Nanobody design against a mycothiol-dependent maleylpyruvate isomerase domain protein

The target was a mycothiol-dependent maleylpyruvate isomerase metal-binding domain-containing protein from Actinomycetes.

Target sequence: MNPLDDPRPLLDRALDQAGRLVAAVEPDQIALSTPCSEFDVATLVGHLFTVVDRVAVAGRGGDPRELPLVTTGVPFDGWAERYAKAAAELRAVWSDDALLDRPLRLPWAVLPGRVAAAAYTQELTTHAWDLAVATGRTGGLDPELAVISLEIARRAVPVEGREEMPFGPVVEVPADADAYRRLAGHLGRTVS

Starting nanobody, numbered sequentially: QVQLVESGGGMVQPGGSLRLSCAASGFSFSDGQASWVRRAPGKGPEWVSDINPVYGVIWYADSVKGRFTISRDNAKNTLYLQMNSLKPEDTALYYCARLVGFPGSYKEHWGQGTQVTVSS

This is the structural model for those sequences.
């Protein structure tokens, strides 16, 4: 079976991976910068709350644009619980197989649910890498999520002709770079 | 440069019809997402309809479903909104919009809008 026929198992794994990284953040790391140049660790975690909430809202037929870019006001000791609550809601909504073919409104497009689930698998995987780099936890990342997320990103964001898209040019990575670094470079992130 | 120019607005009585047009330059409607968005007096934007020809999907807000039809003409690079059975609550400034992007990073292009006024 092609995993992109029903990406929900991959989305679930990406959701769990990001959640473990959120829960592992230490108090002295909350102000560290991340490879996502717009966000420090605290802001990135707040953005992850919003991303997970947006996927649930879209699945319910709502408008994810109504949610702010970053969820604020969650105290540090509540981060793991806040993420778990959002993740449980996402899972409950997306248990409906009919969503896979339903047109869903997303902030950048209307897409069938299966395409949306694939796109958000990639977003959660990319942000898991951002958080892992910032907190020194890249060793535990799931390489299969990066391989499939890179495939998804290459289909959606072309190597060339991206001048109308809000991505910088592809950043070259060493020939032996792992799939996470290749994904980050494809999306125009600075990769060391 | 991306440009979107709306036309076809005007004043109509309740129950009437209008067809809005959006001429585009700097990109092709055949390649991606396009939308009609309206802003009623004193209110925020309301997405009315979206079309994504890459995936063959169209979306309508519940408030317009069955009355409005989104379409496009690739040869003229023009987006349309056919509005039938118009109601006073449809009174708004109507914008054509193009969205380009991917999760976490997207760009919006908007026209200047065309006014639709439905009054008896």
């Amino acid at each position: 079976m092609n995993p992109l026929d029903d990406p929900r198992p991959l989305l679930d794994r990406a959701l769990d991976q990001a959640g473990r990284l959120v829960a592992a953040v230490e108090p002295d790391q909350i102000a560290l910068s991340t490879p996502c140049s717009e966000f420090d660790v605290a802001t990135l975690v707040g953005h992850l709350f919003t991303v997970v909430d947006r996927v649930a809202v879209a699945g319910r037929g709502g408008d994810p644009r109504e949610l702010p870019l970053v969820t604020t006001g969650v105290p540090f000791d509540g981060w793991a619980e806040r993420y778990a609550k959002a993740a449980a809601e996402l899972r409950a909504v997306w248990s409906d197989d009919a969503l896979l073919d339903r047109p869903l409104r997303l902030p950048w497009a209307v897409l069938p649910g299966r395409v949306a689930a694939a796109a958000y698998t990639q977003e959660l995987t990319t942000h898991a890498w951002d958080l892992a780099v910032a907190t020194g936890r890249t060793g535990g990342l799931d390489p299969e999520l990066a391989v499939i997320s890179l495939e998804i990103a290459r289909r959606a964001v072309p190597v060339e002709g991206r001048e109308e898209m809000p991505f910088g040019p592809v950043v070259e990575v060493p020939a032996d770079a792992d799939a996470y670094r290749r994904l980050a470079g494809h999306l125009g992130r600075t990769v060391s | 440069q991306v440009q979107l120019v709306e036309s076809g607005g005007g004043m109509v009585q309740p129950g009437g019809s209008l067809r809005l047009s959006c001429a585009a330059s700097g990109f092709s409607f055949s390649d991606g997402q396009a939308s009609w968005v309206r802003r009623a007096p004193g209110k925020g934007p309301e997405w009315v309809s979206d079309i994504n020809p890459v995936y063959g999907v169209i979306w309508y807000a519940d408030s317009v479903k069955g009355r409005f039809t989104i379409s496009r003409d690739n040869a003229k690079n023009t987006l349309y909104l056919q509005m039938n059975s118009l109601k006073p609550e449809d009174t708004a400034l109507y914008y054509c919009a193009r969205l380009v992007g991917f999760p976490g990073s997207y760009k919006e292009h908007w026209g200047q809008g065309t006014q639709v006024t439905v009054s008896s």

All structures and outcomes here came from computation, and none was checked by experiment.

Trial 1. Lys107Asn, in the binder's CDR3, left predicted binding about the same. The lysine had rested against target Pro166, and asparagine kept that contact while adding a hydrogen bond to the backbone of target Glu164. The extra bond brought no clear benefit, so the starting design remained the baseline.

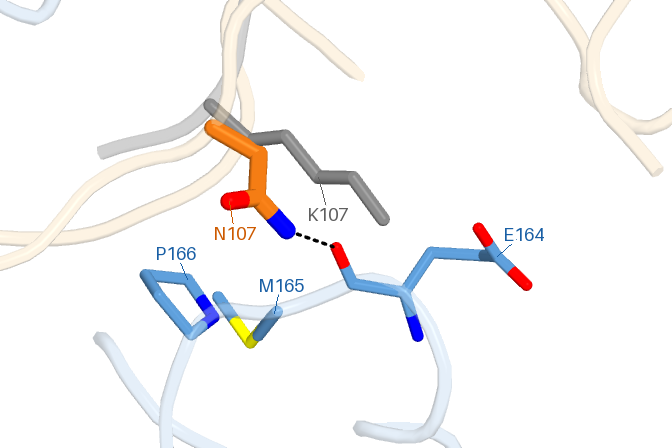
Lys107Asn beside target Glu164, Met165 and Pro166, with the old side chain gray, the new one orange and target residues blue. The close-ups each come from a single predicted structure, whose polar contacts are dashed; some don't hold up in repeat predictions, and the text doesn't count them.

Trial 2. With Gln33Asn in CDR1, the modelled interaction got stronger. Both amides touched target Ala109 and hydrogen-bonded to the backbone of target Val110, so the contacts did not explain the gain. Possibly the shorter side chain gave up less freedom in making the same bond. Asn33 joined the baseline.

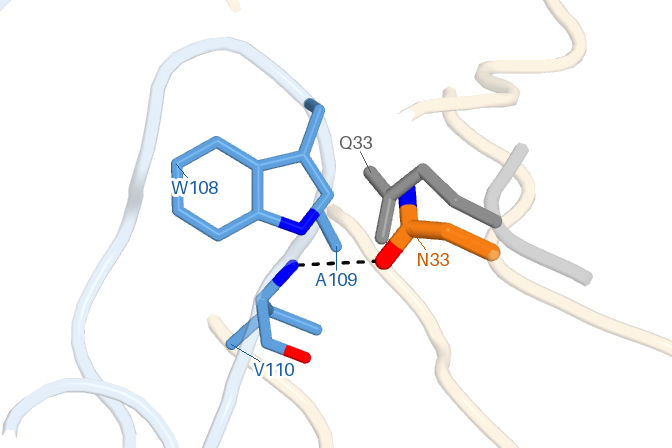
Gln33Asn with target Trp108, Ala109 and Val110.

Trial 3. Asn33Gln/Lys107Arg lowered predicted affinity. Position 33 kept its contacts, while arginine stayed against target Pro166 and added a hydrogen bond to the target's Glu164 backbone. Undoing the previous gain probably contributed, though the arginine's own effect was unclear. Neither mutation was kept.

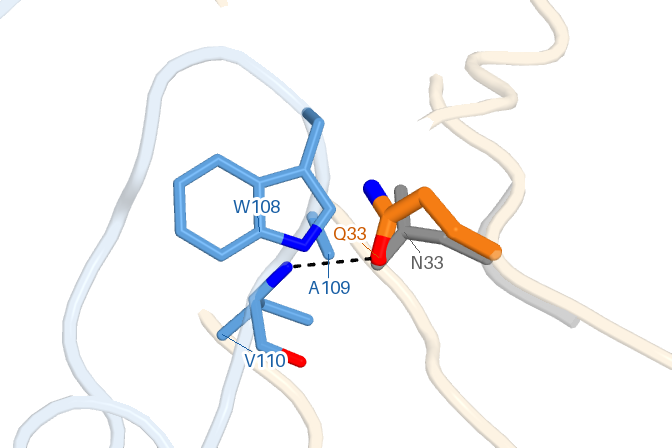
Asn33Gln next to target Trp108, Ala109 and Val110.

Trial 4. The calculation disfavored Asp50Gln/Pro103Met. In CDR2, Asp50 had formed a salt bridge with target Arg105, which neutral glutamine traded for contact with target Ala109 and a hydrogen bond to the Val110 backbone. In CDR3, Pro103 had nestled against target Trp108, Ala119, Tyr120 and Glu123. Methionine kept only Glu123 of these, reaching instead to target Gln122, Thr126, His127, Phe167 and Leu187. Binder Asn33 also lost its hydrogen bond. The new contacts apparently did not repay the losses, and the baseline stood.

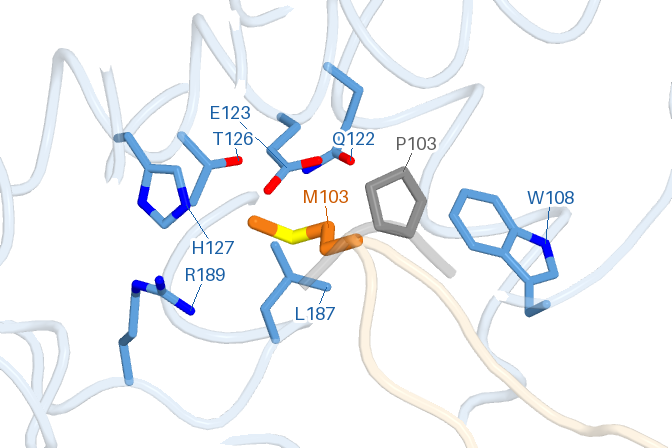
Pro103Met among target Trp108, Gln122, Glu123, Thr126, His127 and Leu187.

Trial 5. Tyr55Met, in CDR2, made predicted binding much weaker. The tyrosine had lain across a hydrophobic patch formed by target Leu111, Pro112 and Val115. The variant could not be placed reliably, so its contacts were unknown, and it was dropped. Since methionine is also hydrophobic, the result suggested that the patch needed the ring's broad, rigid shape.

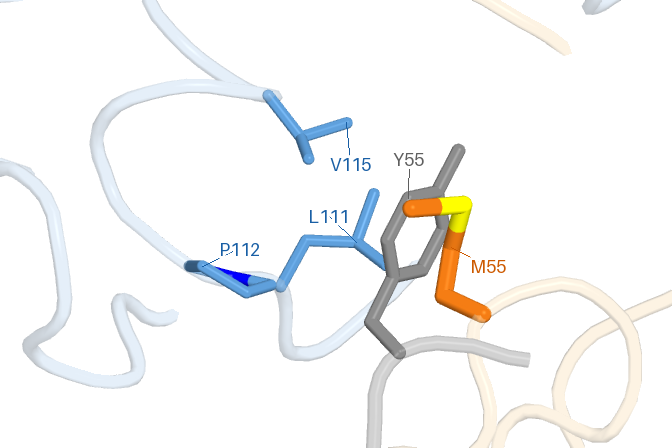
Tyr55Met with target Leu111, Pro112 and Val115.

Trial 6. Predicted affinity was far lower for Gly101Asp/Phe102Trp in CDR3. Phe102 had occupied a largely hydrophobic pocket lined by target Gln122, Ile152, Ala153, Ala156, Val157, Phe167 and Leu187, while Gly101 only grazed target Trp108 and Pro166. No trustworthy complex emerged. Tryptophan may have been too large, or aspartate may have put a charge in nonpolar surroundings. The baseline was unchanged.

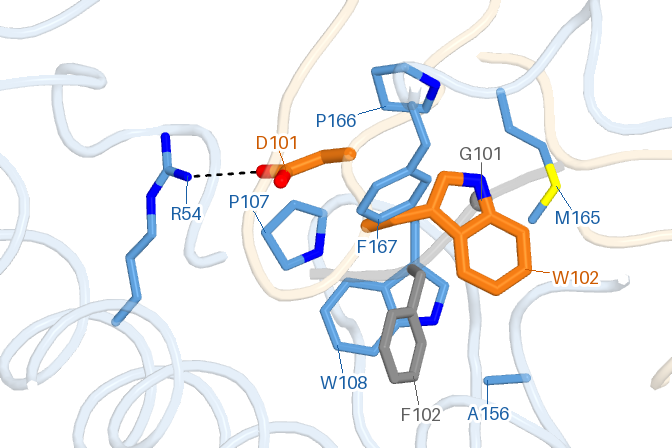
Gly101Asp/Phe102Trp near target Arg54, Trp108, Ala156, Pro166 and Phe167.

Trial 7. Asp50Tyr/Asn52Lys, both in CDR2, was expected to hurt binding severely. Both original residues had touched target Val110, with Asn52 bonding to its backbone and Asp50 pairing with target Arg105. The variant's binding geometry was uncertain, but removing an acid and adding a base near that arginine could have spoiled the charge match. The pair was discarded.

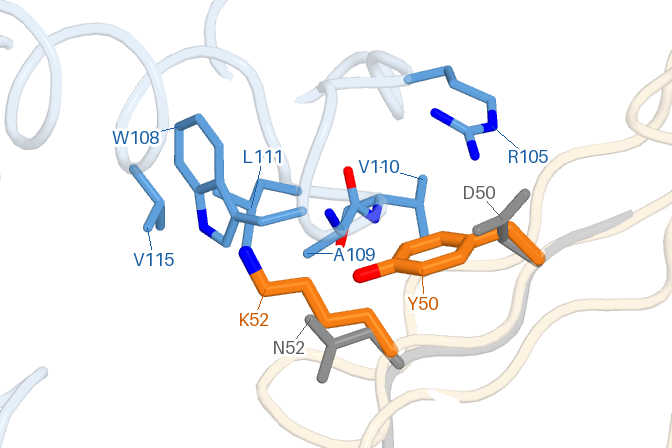
Asp50Tyr/Asn52Lys overlaid on the baseline pose, with target Arg105, Ala109 and Val110.

Trial 8. Asp50Trp alone was strongly disfavored by the calculation. It left no dependable model and was not kept. Tryptophan could not replace the salt bridge to target Arg105, and its bulk probably crowded target Val110. That would fit the milder loss in the variant carrying glutamine here, although that one had a second mutation.

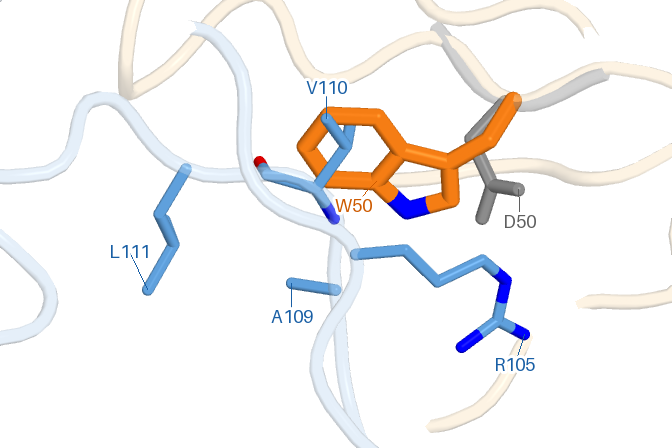
Asp50Trp laid onto the baseline pose beside target Arg105, Ala109, Val110 and Leu111.

Trial 9. The modelled interaction got much weaker with Gly101Ala/Tyr106Asp in CDR3. Tyr106 had leaned on target Arg65, Pro107 and Trp108. An acid might seem to suit the arginine, but aspartate offers little surface to the two rings, and even alanine can restrict a loop shape that glycine allows. With no settled placement, neither explanation could be confirmed, and the baseline held.

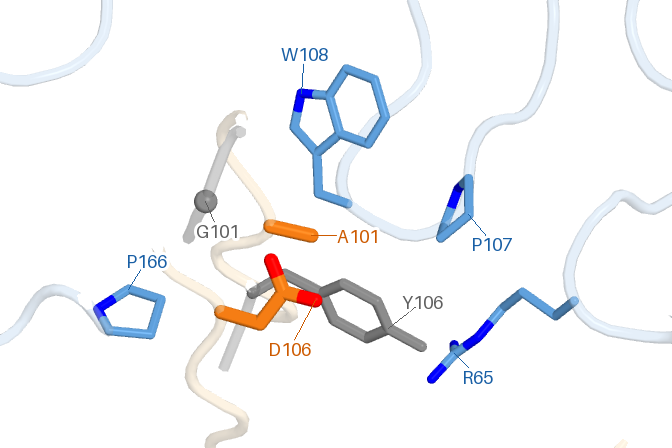
Gly101Ala/Tyr106Asp superimposed on the baseline pose, with target Arg65, Pro107, Trp108 and Pro166.

Trial 10. Asn52Leu/Tyr55Leu sharply lowered predicted affinity. A leucine side chain could neither reproduce Asn52's hydrogen bond to target Val110 nor offer Tyr55's flat face to the neighboring patch. Either loss could have mattered, but the predicted complex was too uncertain to tell. Both original residues stayed.

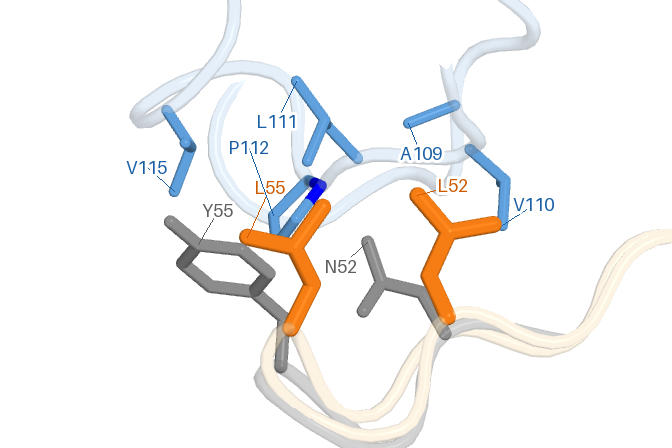
Asn52Leu/Tyr55Leu placed on the baseline pose near target Val110, Leu111, Pro112 and Val115.

Trial 11. For Pro103Arg/Glu108Asp in CDR3, predicted binding was far weaker. A long, charged side chain replaced the compact proline beside target Ala119 and Glu123, and shortening binder Glu108 may have strained its salt bridge with target Arg65. No reliable structure was available to distinguish these effects, and the pair was dropped.

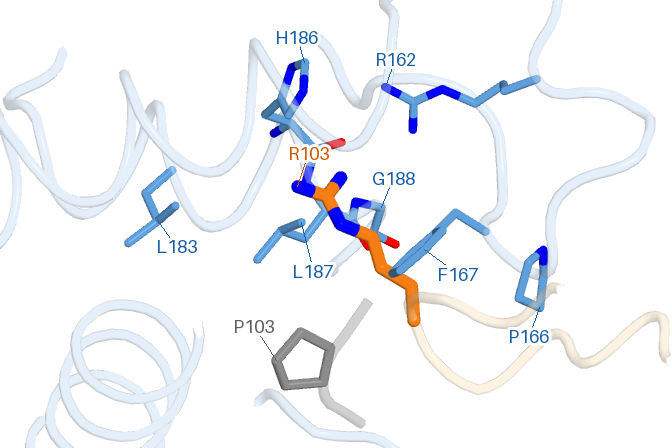
Pro103Arg overlaid on the baseline pose, with target Arg162, Phe167, His186 and Leu187.

Trial 12. The calculation strongly disfavored Gly101Ile/Gly104Tyr. These CDR3 glycines had made only glancing contacts, the first with target Trp108 and Pro166 and the second with target Glu123. Sparse contact need not mean spare room, and the glycines may have let the loop bend into place. The variant found no convincing fit, so both were retained.

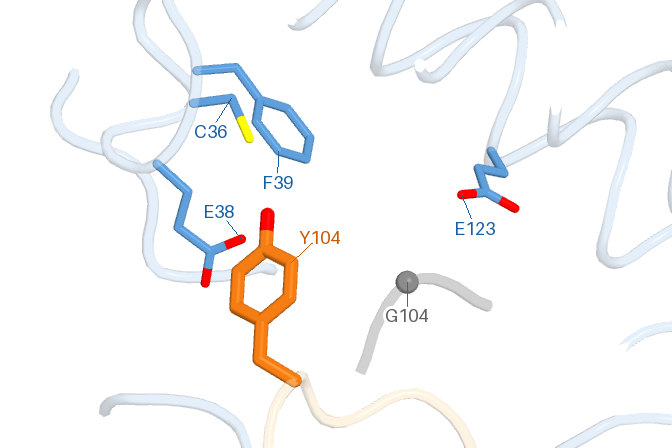
Gly104Tyr laid onto the baseline pose near target Cys36, Glu38, Phe39 and Glu123.

Trial 13. Tyr55Val/Gly101Trp greatly weakened the modelled interaction. It took the ring away from target Leu111, Pro112 and Val115 and introduced a very large side chain near target Trp108. Its position on the target was unresolved, leaving lost packing and crowding both plausible. The baseline stayed as it was.

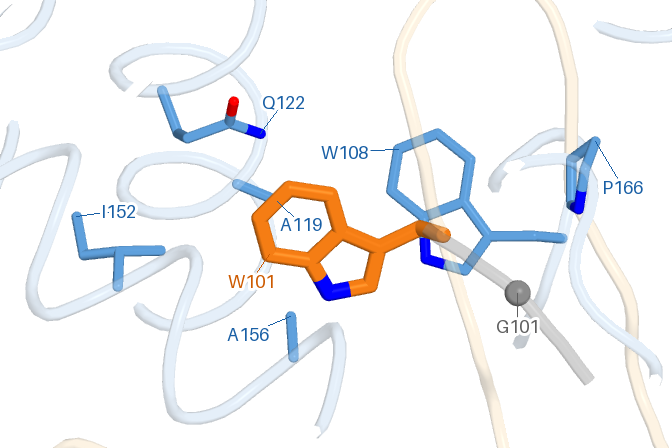
Gly101Trp with target Trp108, Ala119, Gln122, Ile152, Ala156 and Pro166.

Trial 14. Tyr55Asn/Ser105Ala was expected to hurt binding greatly. In CDR3, Ser105 had touched target Pro166 and Phe167 and hydrogen-bonded to the Pro166 backbone. Alanine lacks its hydroxyl, though trial 5 suggested that losing Tyr55 could have been enough by itself. The variant gave no credible bound arrangement and was set aside.

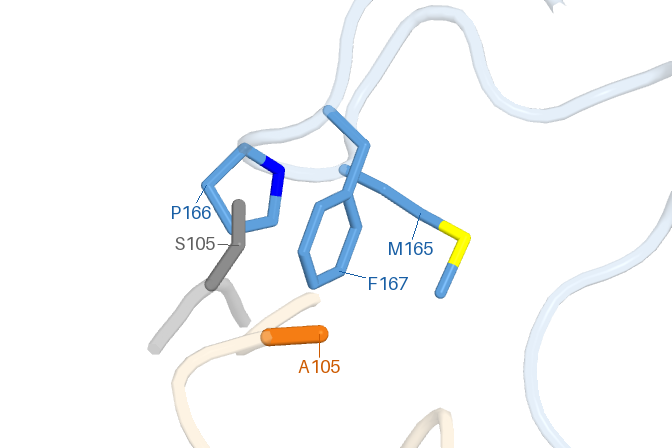
Ser105Ala beside target Met165, Pro166 and Phe167.

Trial 15. Leu99Lys/Ser105Asn, both in CDR3, raised predicted affinity. Lysine preserved the contact with target Trp108, presumably through its aliphatic stem, despite bringing a positive charge close to target Arg65. Asparagine kept serine's contacts and hydrogen bond, while binder framework residue Trp47 lost touch with target Arg105. These contacts did not explain the gain, and neither mutation could be credited alone. Both entered the baseline.

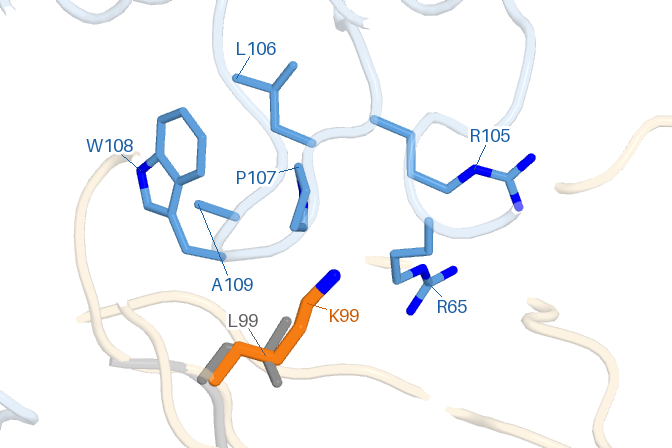
Leu99Lys with target Arg65, Arg105, Pro107 and Trp108.

Trial 16. With Ile51Leu/Pro103Ala, predicted binding was stronger. Position 51 in CDR2 only brushed target Val110 before and after. Alanine kept just target Glu123 among proline's partners, but the backbone of binder Gly104 gained a hydrogen bond to that glutamate, and binder Lys107 gained one to the backbone of target Glu164. Meanwhile, binder Trp59, Val100 and Phe102 lost contact with target Val110, Met165 and Leu187, respectively. Removing proline's constraint may have let CDR3 settle into better hydrogen bonding, although the two mutations were not tested separately. Both were kept.

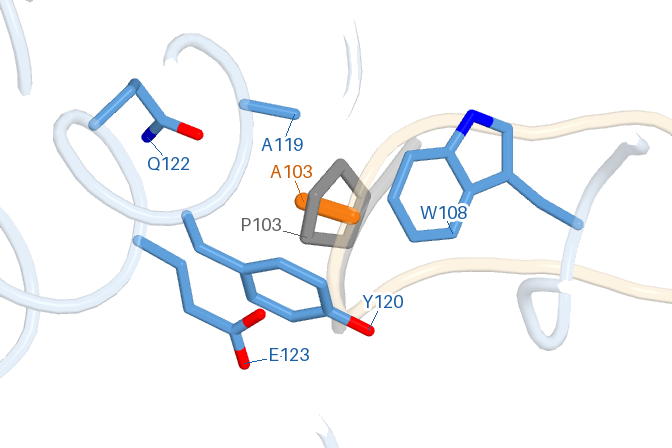
Pro103Ala among target Trp108, Ala119, Tyr120, Gln122 and Glu123.

The best design was that of trial 16, carrying Gln33Asn/Ile51Leu/Leu99Lys/Pro103Ala/Ser105Asn. Its predicted binding was far stronger than the starting nanobody's, and its interface was modelled with confidence.

Final sequence: QVQLVESGGGMVQPGGSLRLSCAASGFSFSDGNASWVRRAPGKGPEWVSDLNPVYGVIWYADSVKGRFTISRDNAKNTLYLQMNSLKPEDTALYYCARKVGFAGNYKEHWGQGTQVTVSS

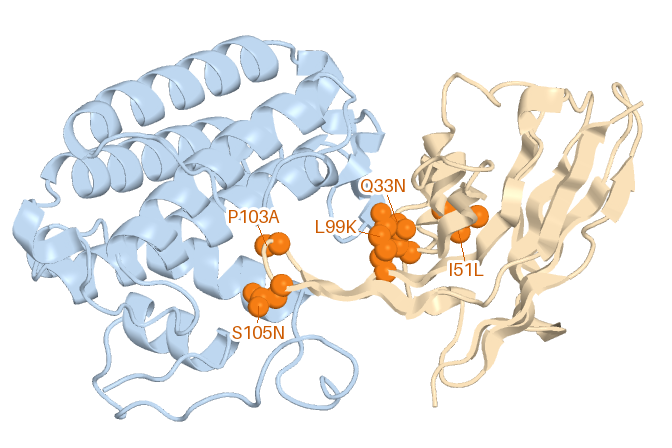
The final complex, with the target pale blue, the binder pale orange and side chains that differ from the start as orange spheres.

Overall, the predictions favored a binder that held two neighboring surfaces. Along the target strand from Ala109 to Pro112, they favored short amides at binder positions 33 and 52, bonding to the target's Val110 backbone, with Tyr55 and Val57 covering nonpolar side chains. Aspartate remained the preferred residue at binder position 50, although the final model no longer showed its salt bridge.

In CDR3, the favored arrangement put Phe102 in the hydrophobic pocket, Lys99 and Tyr106 against target Trp108, and Glu108 opposite target Arg65. It had small residues at 101, 103 and 104, with Gly104 bonding to target Glu123 and Lys107 to target Glu164. A compact polar residue at 105 lay against target Pro166 and Phe167, though without its earlier hydrogen bond in the final model.

The clearest things to avoid, each disfavored as a single mutation, were exchanging the binder's Tyr55 ring for a flexible chain and putting a bulky aromatic at 50. On the less direct evidence of paired mutations, the predictions also argued against replacing Gly101 or Gly104, enlarging 102 or 103, and giving up Asn52 or Tyr106.